The target is an antibiotic biosynthesis monooxygenase from Sphingomonadales, shown here as a single chain that may be one domain of the full protein.

Target sequence: MIRSARWIELVACPGRERDVAAFLIDALPVAQRDEGVRCWFGIRLDHSTFAIFYAFDSGEVGEAQFSAAFAEVLKDRSGSLLSQEPKIRSADVLAAKLREGD

The binder is a minibinder of 80 residues, and this is the version everything began from.

Starting design: SNELTKRIFKAHDRVMSILKRGAKNVSRKEAEDIIKELEGLKAEAEEAARKYPDKLGYPLLAAWTKFRILAVEKLLKQQQ

Predicted structure:
């Protein structure tokens, strides 16, 4: 059962918006292979503001590695790609509906 | 390349099987062998990231593989 989520806010540097979008797109195949991640969304909120929302079951094996890898890559790239440090928020999932997958 | 990505995903599936079985059901040799394989794959992903700096998936694959190695190493410590 989905119990936990993370919301990550990303603000692109001026002129780097397409690069942030491309990064989110490139991350999708990795997120799809992490069986602990029940859903994953790369989101564009406006011209310069992006988000990642993803949710997982409580106590999932492997979730911590995916989260740590993503945070590391964002930190390594933040100096030239983002105009501020990524804002990471943890959330409890109170209700969820996902269509049963393929 | 697509081939490197496939090899990484396949190795990660084996790692997840190892982690789900836990320290009780995984030999030290099995854990050490997968760590050696993952170190090689991480190095290949790091090289791909340098060769194709506009391909932002490669550094993510390398970082993910690194944390998988750390997870298996933690499992090995539980056997001691």
């Amino acid at each position: 059962m989905i119990r936990s989520a993370r919301w990550i806010e990303l603000v692109a540097c001026p002129g780097r918006e397409r690069d942030v979008a491309a990064f989110l797109i490139d991350a999708l195949p990795v997120a799809q292979r992490d069986e602990g991640v029940r859903c994953w969304f790369g989101i564009r909120l406006d011209h310069s503001t992006f988000a990642i929302f993803y949710a997982f079951d409580s106590g999932e094996v492997g979730e911590a590695q995916f989260s740590a890898a993503f945070a590391e890559v964002l930190k390594d790239r933040s100096g030239s790609l983002l105009s501020q440090e990524p804002k990471i928020r943890s959330a409890d999932v109170l209700a969820a509906k996902l269509r049963e997958g393929d | 390349s697509n081939e490197l990505t496939k090899r990484i995903f396949k190795a990660h599936d084996r790692v997840m099987s190892i982690l789900k079985r836990g320290a009780k059901n995984v030999s030290r040799k099995e854990a050490e062998d997968i760590i050696k394989e993952l170190e090689g794959l991480k190095a290949e992903a790091e090289e791909a990231a340098r060769k194709y700096p506009d391909k932002l998936g490669y550094p993510l694959l390398a970082a993910w593989t690194k944390f998988r190695i750390l997870a298996v190493e933690k499992l090995l410590k539980q056997q001691q």

In its modelled pose, the starting design laid two of its helices, the first and the third, against the target. On helix 1, the binder's F9 rested on the target's P29, V30 and R33, D13 formed a salt bridge with R33, and K20 formed one with E35. On helix 3, the binder's L60 sat among A27, V30, A69, F70 and V73, a largely greasy patch of the target. L56 and P59 lay to one side of it, near R77, and W64 lay to the other, against V30, R33 and Q65. Further along, K66 paired with E72, and F67 covered Q65, A68, A69 and E72. The structures and the outcomes below are all computed, the outcomes coming from a model's own scoring of the interface, and nothing was measured in a laboratory. Each step changed the working design, meaning the best version so far, and was compared with it.

The first step made three replacements in the binder: T5Q and E73Q, at positions with no steady target contact, and F67E on helix 3. Together they were predicted to stabilize the complex, and all three were carried forward. The contacts do not readily explain why. F67 had covered Q65, A68, A69 and E72, while E67 kept only A68. Q5 lightly touched P29, and Q73 still met nothing. Nearby, the binder's R68 exchanged a hydrogen bond with Q65 for a salt bridge with D34. No single replacement can be credited.

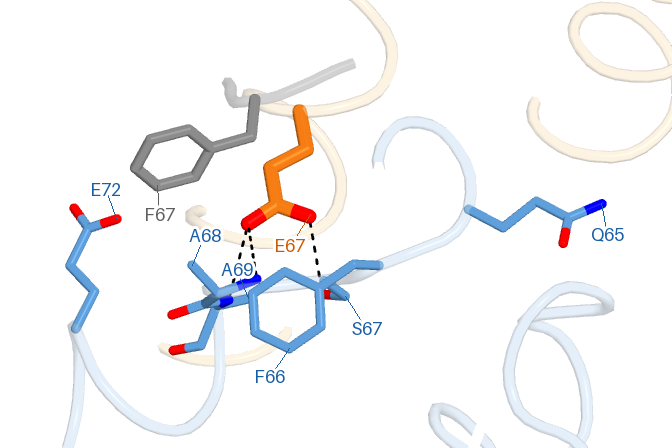
The binder's F67E replacement, with the old side chain in gray, the new one in orange, and target residues including Q65, A68, A69 and E72 in blue. In every panel, a dashed line is a polar contact in that particular model; a bond that most other predictions lack is treated as absent in the text.

The next step put tyrosine at two helix 3 positions, L60Y and W64Y. Predicted affinity was much lower, and the working design stayed as it was. L60 had been nestled among F23, A27, V30, A69, F70 and V73, with W64 beside it on V30 and R33. The model gave no trustworthy placement for the new version, so its contacts cannot be read. One likely factor is that tyrosine is bulkier than leucine and brings a polar hydroxyl into a mostly nonpolar patch.

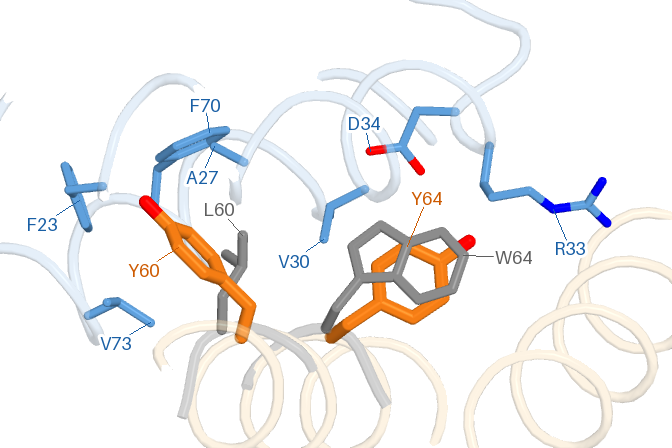
The binder's L60Y and W64Y replacements near the target's F23, A27, V30, R33, D34, F70 and V73.

Then came F9V and D13E on helix 1, together with P59K on helix 3. This combination was predicted to destabilize the complex severely, and it was dropped. In the working design F9 covered P29, V30 and R33, D13 paired with R33, and P59 rested on V73 and R77. Again the model could not place the altered binder reliably. Lysine at 59 would have brought a positive charge towards the positive R77, which may have hurt, though the three replacements cannot be separated.

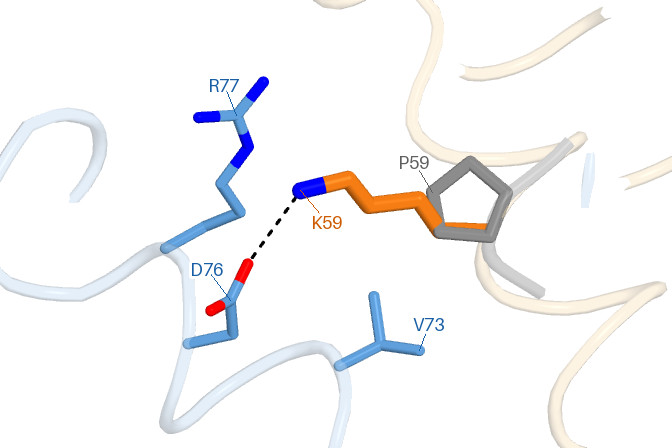
The binder's P59K replacement beside the target's V73, D76 and R77.

Two helix 3 replacements followed, L61F and E67M, both adding nonpolar bulk. Predicted affinity was lower, and neither was kept. Locally they did make contact: F61 rested on V30, where L61 had only grazed it, and M67 reached Q65 as well as A68. K20 also settled against E35, and R68 hydrogen-bonded to the backbone of R33. On helix 1, however, F9 lost V30, and H12 lost both its packing on R33 and its hydrogen bond to that residue's backbone. The gains on one helix were probably offset by the losses on the other.

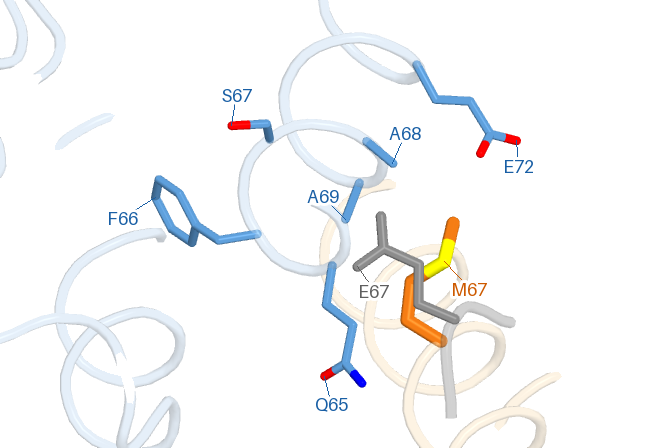
The binder's E67M replacement near the target's Q65, F66, S67, A68, A69 and E72.

The following step combined F9S and D13R on helix 1 with R68L on helix 3. The complex was predicted to be less stable, so the working design did not change. S9 kept R33, packing on it and hydrogen-bonding to its backbone, but lost P29 and V30. R13 gave up the salt bridge with R33 and formed one with E35 instead. L68 packed on Q65 in place of R68's salt bridge with D34. H12 also lost its hold on R33, and L56 lost R77, while M16, K20 and L61 picked up G62, V61 and V30. Serine is probably too small and too polar to stand in for phenylalanine at position 9.

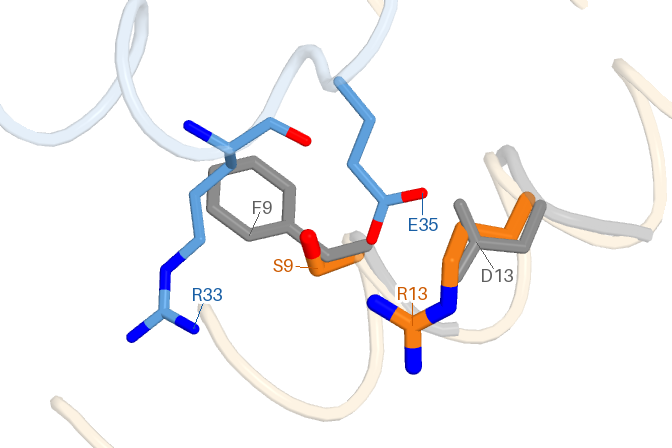
The binder's F9S and D13R replacements near the target's R33 and E35, with the old binder laid onto the new pose.

Next, D54R in the loop before helix 3 was paired with P59A on the helix itself. Predicted affinity was higher, and both replacements joined the working design. D54 had made no steady contact, whereas R54 formed a salt bridge with the target's D19, despite also lying near the positively charged R16. A59 still packed on V73 but no longer on R77. Small shifts brought A63 against E72 and left E67 close to that same acid, an uncomfortable pairing of like charges. The new salt bridge with D19 plausibly helped, but P59A was never tested apart from it.

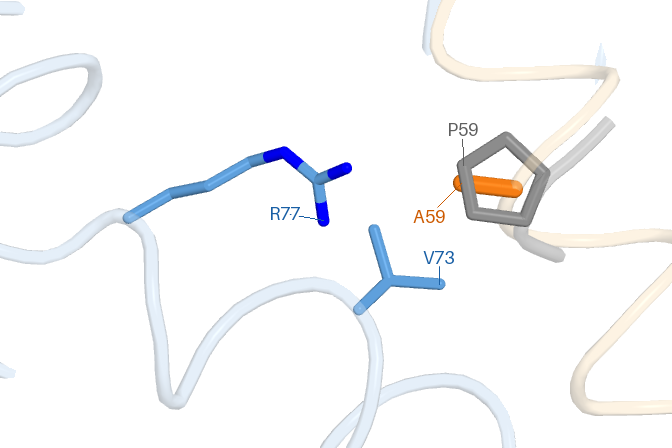
The binder's P59A replacement beside the target's V73 and R77.

Q5V on helix 1 and K66E on helix 3 were tried together. They were predicted to destabilize the complex and were not carried forward. Q5 had packed on P29, and V5 touched nothing steadily. K66 had held E72 in a salt bridge, and E66 made no steady contact at all. Around it, A63 lost E72, W64 lost A69, and E67 traded its packing on A68 for a hydrogen bond to the backbone of A69. A negative side chain cannot pair with the negative E72, which is a likely part of the loss.

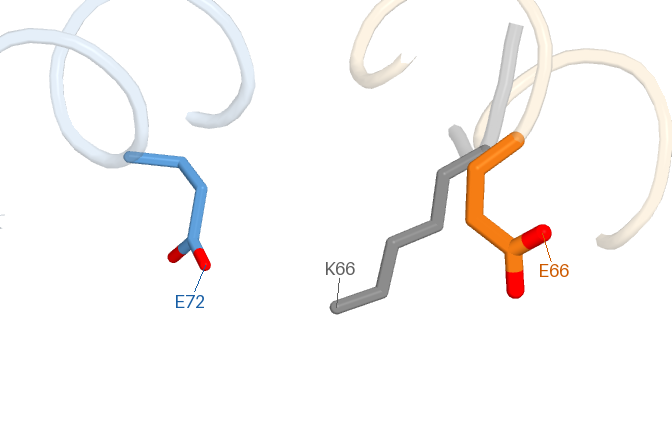
The binder's K66E replacement facing the target's E72.

The next three replacements all fell on helix 1: Q5K, H12K and R14E. The predicted loss of affinity was large, and the working design stood. Q5 had packed on P29 and H12 on R33, while R14 had no steady contact. No dependable pose emerged for the new version. Lysine at 12 would have set a positive charge near the positive R33, a plausible source of trouble, though Q5K and R14E may have contributed.

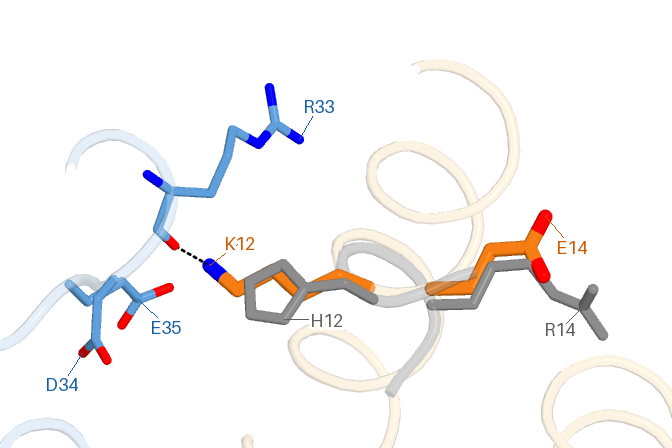
The binder's H12K and R14E replacements near the target's R33, D34 and E35.

Two conservative replacements on helix 3 came next, L61V and K66R. Even so, the complex was predicted to be less stable, and both were set aside. V61 grazed V30 just as L61 had, and R66 preserved the salt bridge with E72. The losses were at neighboring positions: A63 came away from E72, W64 from A69, and R68 from its salt bridge with D34. Why such mild replacements would disturb their neighbors is not clear from the contacts.

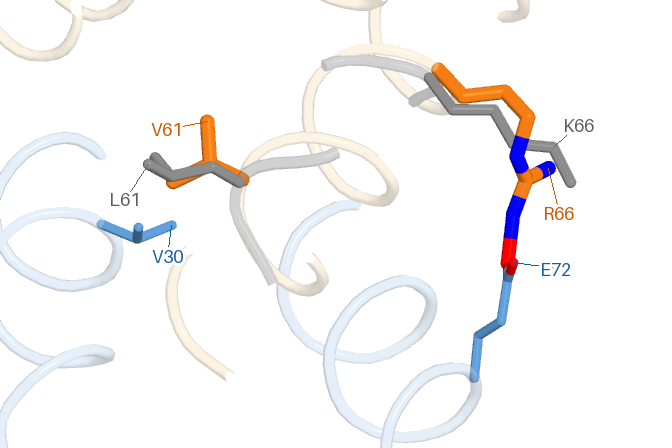
The binder's K66R and L61V replacements near the target's E72 and V30.

The next step joined D13R on helix 1 to L60F and W64K on helix 3. It was predicted to destabilize the complex strongly, and nothing was kept. D13 had paired with R33, and L60 had filled the patch from F23 to V73. W64 had packed on V30, R33, D34 and A69 and hydrogen-bonded to D34. With no reliable pose to inspect, the reason can only be guessed. Lysine lacks tryptophan's broad aromatic surface, which may be one part of it.

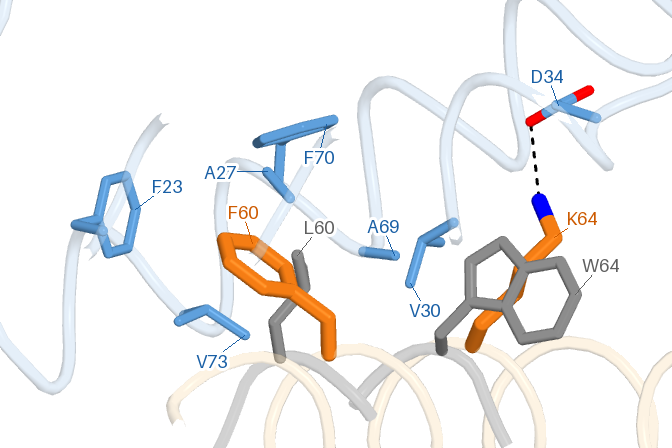
The binder's L60F and W64K replacements near the target's F23, A27, V30, D34, A69, F70 and V73.

G57S, near the start of helix 3, was then tested with E67Q. Predicted affinity was essentially unchanged, so the working design was retained. G57 had barely reached D26, and S57 packed on it. Q67 kept the packing on Q65 and A68 while removing the negative charge that sat close to E72. Relieving that clash of charges brought no visible benefit, perhaps because the contacts were otherwise so similar.

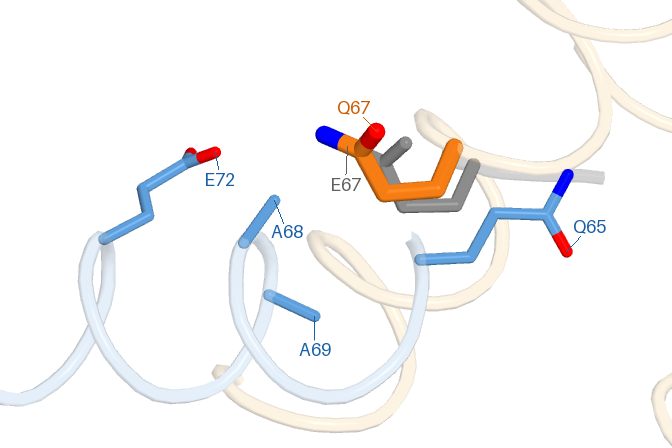
The binder's E67Q replacement near the target's Q65, A68, A69 and E72.

L56Y and R68T, both on helix 3, made up the next step. The model again saw no real difference in stability, and the working design was left alone. L56 had packed on F23, R77 and L81. Y56 moved towards D19, A22 and F23, hydrogen-bonding to D19, while the binder's backbone there hydrogen-bonded to D26. T68 exchanged R68's salt bridge with D34 for a hydrogen bond to Q65. Elsewhere L61 gained V30 and W64 gained Q65, while L60 lost F23 and A63 lost E72. New polar contacts and lost older ones may simply have balanced.

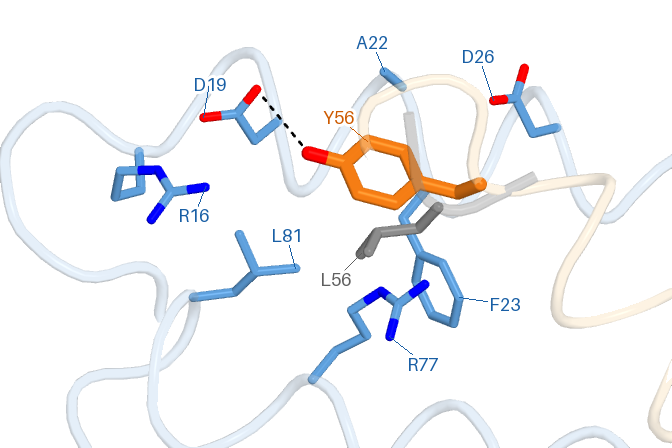
The binder's L56Y replacement among the target's R16, D19, A22, F23, D26, R77 and L81.

After that, G57P was paired with L60M, both on helix 3. Predicted affinity fell sharply, and neither was adopted. G57 had only brushed D26, whereas L60 had its full set of neighbors: F23, A27, V30, A69, F70 and V73. The model gave no usable pose for the pair. Methionine is nonpolar, as leucine is, so polarity at 60 does not account for the loss, and which replacement did the damage remains open.

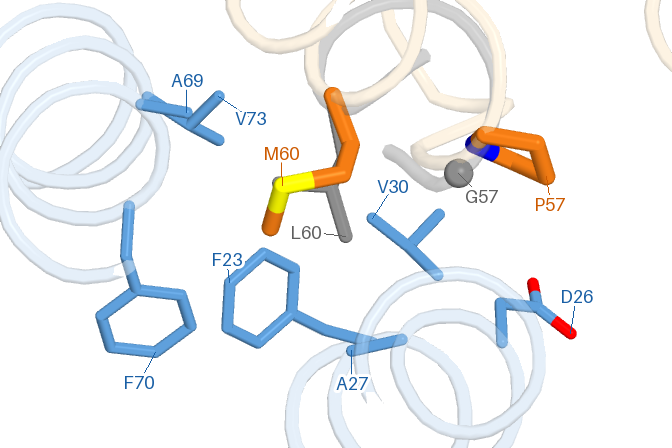
The binder's L60M and G57P replacements near the target's F23, D26, A27, V30, A69, F70 and V73.

H12Y on helix 1 was then combined with R68N on helix 3. The pair was predicted to stabilize the complex, and both became part of the working design. H12 had packed on R33 alone. Y12 packed on R33 and D34, and its side chain hydrogen-bonded to the backbone of E35. N68 gave up the salt bridge with D34 and merely skimmed Q65. M16 gained E35, W64 gained Q65, and the backbone of P53 hydrogen-bonded to R77, while A63 lost E72. Tyrosine's larger aromatic ring and polar hydroxyl probably suit this spot, although R68N was changed at the same time.

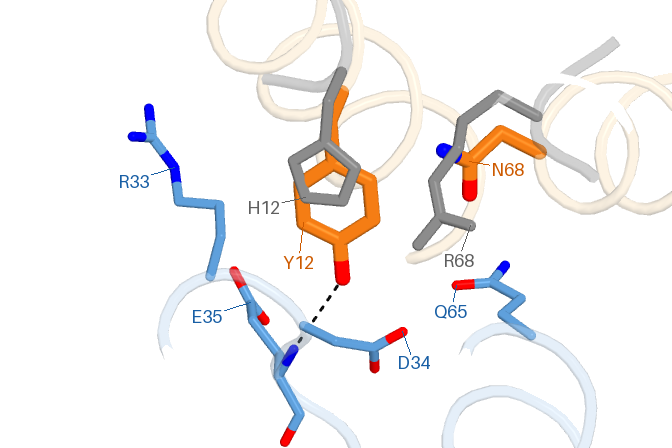
The binder's H12Y and R68N replacements near the target's R33, D34, E35 and Q65.

Y12K, L60Q and L61F were tried next. The predicted destabilization was large, and the working design was unchanged. Y12 had held R33, D34 and the backbone of E35, L60 had its nonpolar neighbors, and L61 only grazed V30. The new version had no pose worth interpreting. Glutamine is polar where the target offers mostly nonpolar surface, a likely handicap, but the other two replacements share the uncertainty.

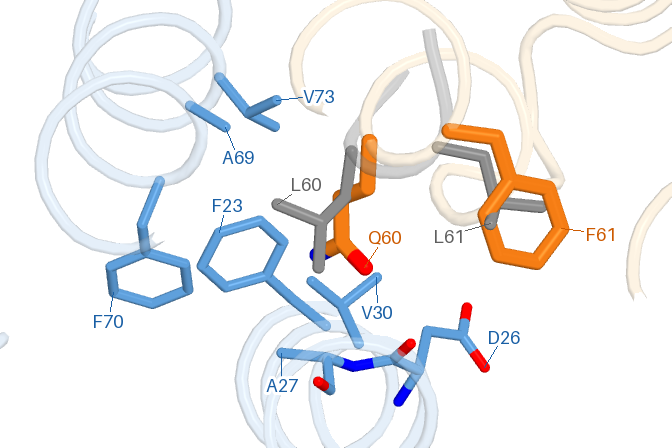
The binder's L60Q and L61F replacements near the target's F23, D26, A27, V30, A69, F70 and V73.

The following step returned to helix 1 with F9N and D13Y. Predicted affinity was far lower, and both were rejected. N9 kept R33 but lost P29 and V30. Y13 packed on E35, and the salt bridge between D13 and R33 was gone. Q5 still packed on P29, and M16 and L19 gained V61, but W64 lost D34 entirely and the backbone of P53 lost R77. Both replacements gave up something the site seemed to use: nonpolar bulk at 9 and negative charge at 13.

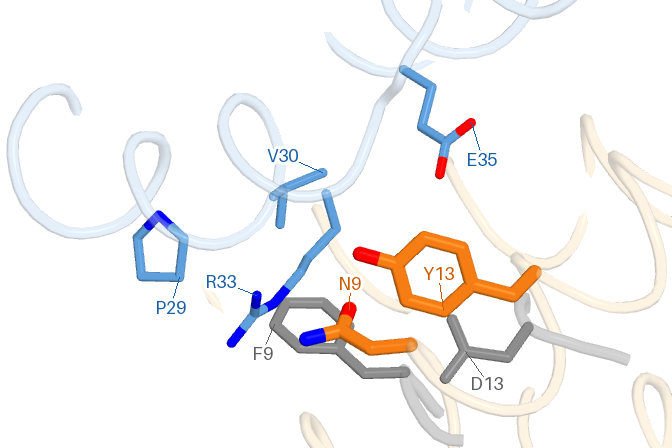
The binder's F9N and D13Y replacements near the target's P29, V30, R33 and E35.

A59I and L60A then altered neighboring residues on helix 3. The complex was predicted to be much less stable, and the working design held. I59 packed on R77 as well as V73, but A60 kept only a faint touch on V73, losing F23, A27, V30, A69 and F70. L61 gained V30, while L56 and the backbone of P53 both lost R77. Alanine is probably too small to fill the space leucine had occupied, and the added bulk at 59 did not make up for it.

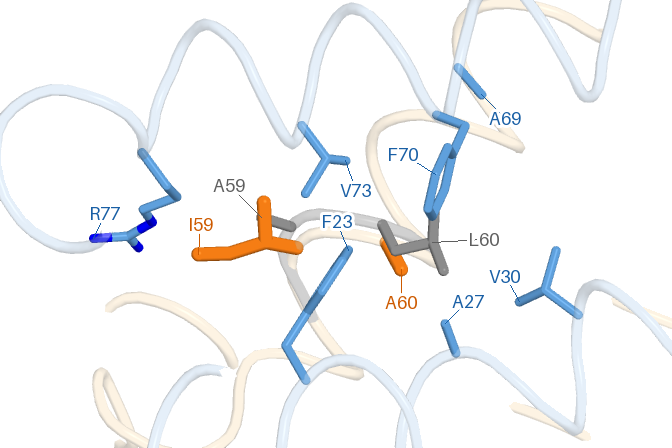
The binder's L60A and A59I replacements near the target's F23, A27, V30, A69, F70, V73 and R77.

Next came F9H on helix 1 with K74L on helix 3. This too brought a large predicted drop in affinity, and neither was kept. H9 stayed on P29 and R33 but lost V30. Position 74 had no steady target contact before or after, and W64 lost A69. Histidine is smaller and more polar than phenylalanine, which fits the loss of V30, though so modest a change in contacts hardly explains so large a drop.

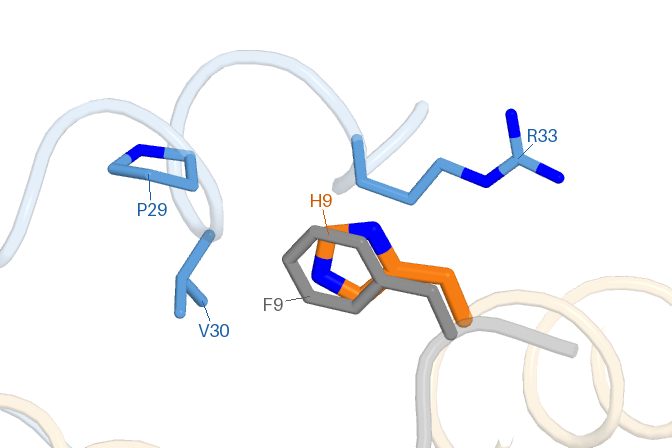
The binder's F9H replacement near the target's P29, V30 and R33.

Y12F and K20Y on helix 1 were joined by K66M on helix 3. They were predicted to destabilize the complex strongly, and the working design remained in place. Y12's side chain had hydrogen-bonded to the backbone of E35, K20 had paired with E35 itself, and K66 with E72. The model offered no dependable pose. The replacements removed two positive charges that had faced acids, along with a hydroxyl that had been in use, so lost polar contacts are a reasonable suspicion.

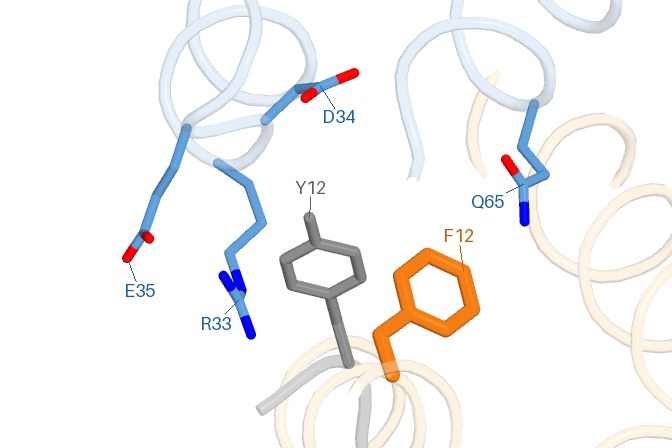
The binder's Y12F replacement near the target's R33, D34, E35 and Q65.

The best design overall was therefore the one reached with H12Y and R68N. It also carries T5Q, D54R, P59A, F67E and E73Q, and its predicted affinity is far higher than that of the starting design.

Final design: SNELQKRIFKAYDRVMSILKRGAKNVSRKEAEDIIKELEGLKAEAEEAARKYPRKLGYALLAAWTKENILAVQKLLKQQQ

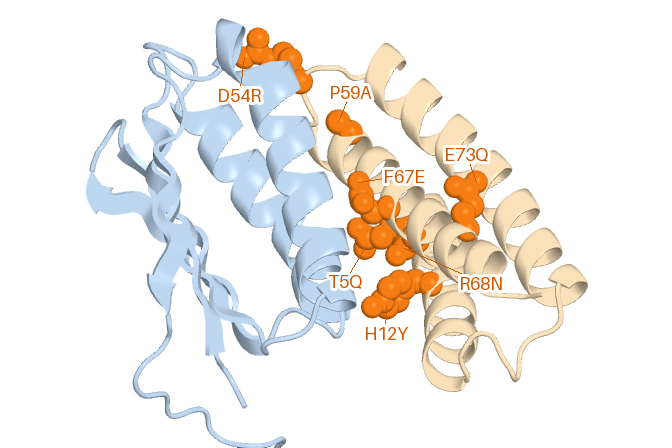
The whole final complex, with the target in pale blue, the binder in pale orange, and the side chains that differ from the start as orange spheres.

What the predictions favor is a nonpolar core with matched charges around it. The binder's L60 is the clearest case: tyrosine, phenylalanine, methionine, glutamine and alanine all came with large losses, always alongside another replacement. Leucine seems to suit the patch formed by F23, A27, V30, A69, F70 and V73. W64 looks similarly valuable beside V30, R33 and D34, since tyrosine and lysine there both accompanied large losses. At position 9, a large aromatic, nonpolar side chain is favored against P29 and V30, as valine, serine, asparagine and histidine all belonged to losing combinations.

Around that core, the target's charges call for partners. An acid at 13 suits R33, lysine at 20 and 66 suits E35 and E72, and arginine at 54 can reach D19. Position 12 favors tyrosine, while lysine there, close to R33, is best avoided. Position 59 accepted alanine, and a positive charge near R77 looks risky. Positions 67 and 68 appear more forgiving: E67Q and R68T each sat in a combination that changed little, and the salt bridge from R68 to D34 proved dispensable in the best design. Since every step mixed replacements, these preferences are best treated as well-supported guesses, to be tested one residue at a time.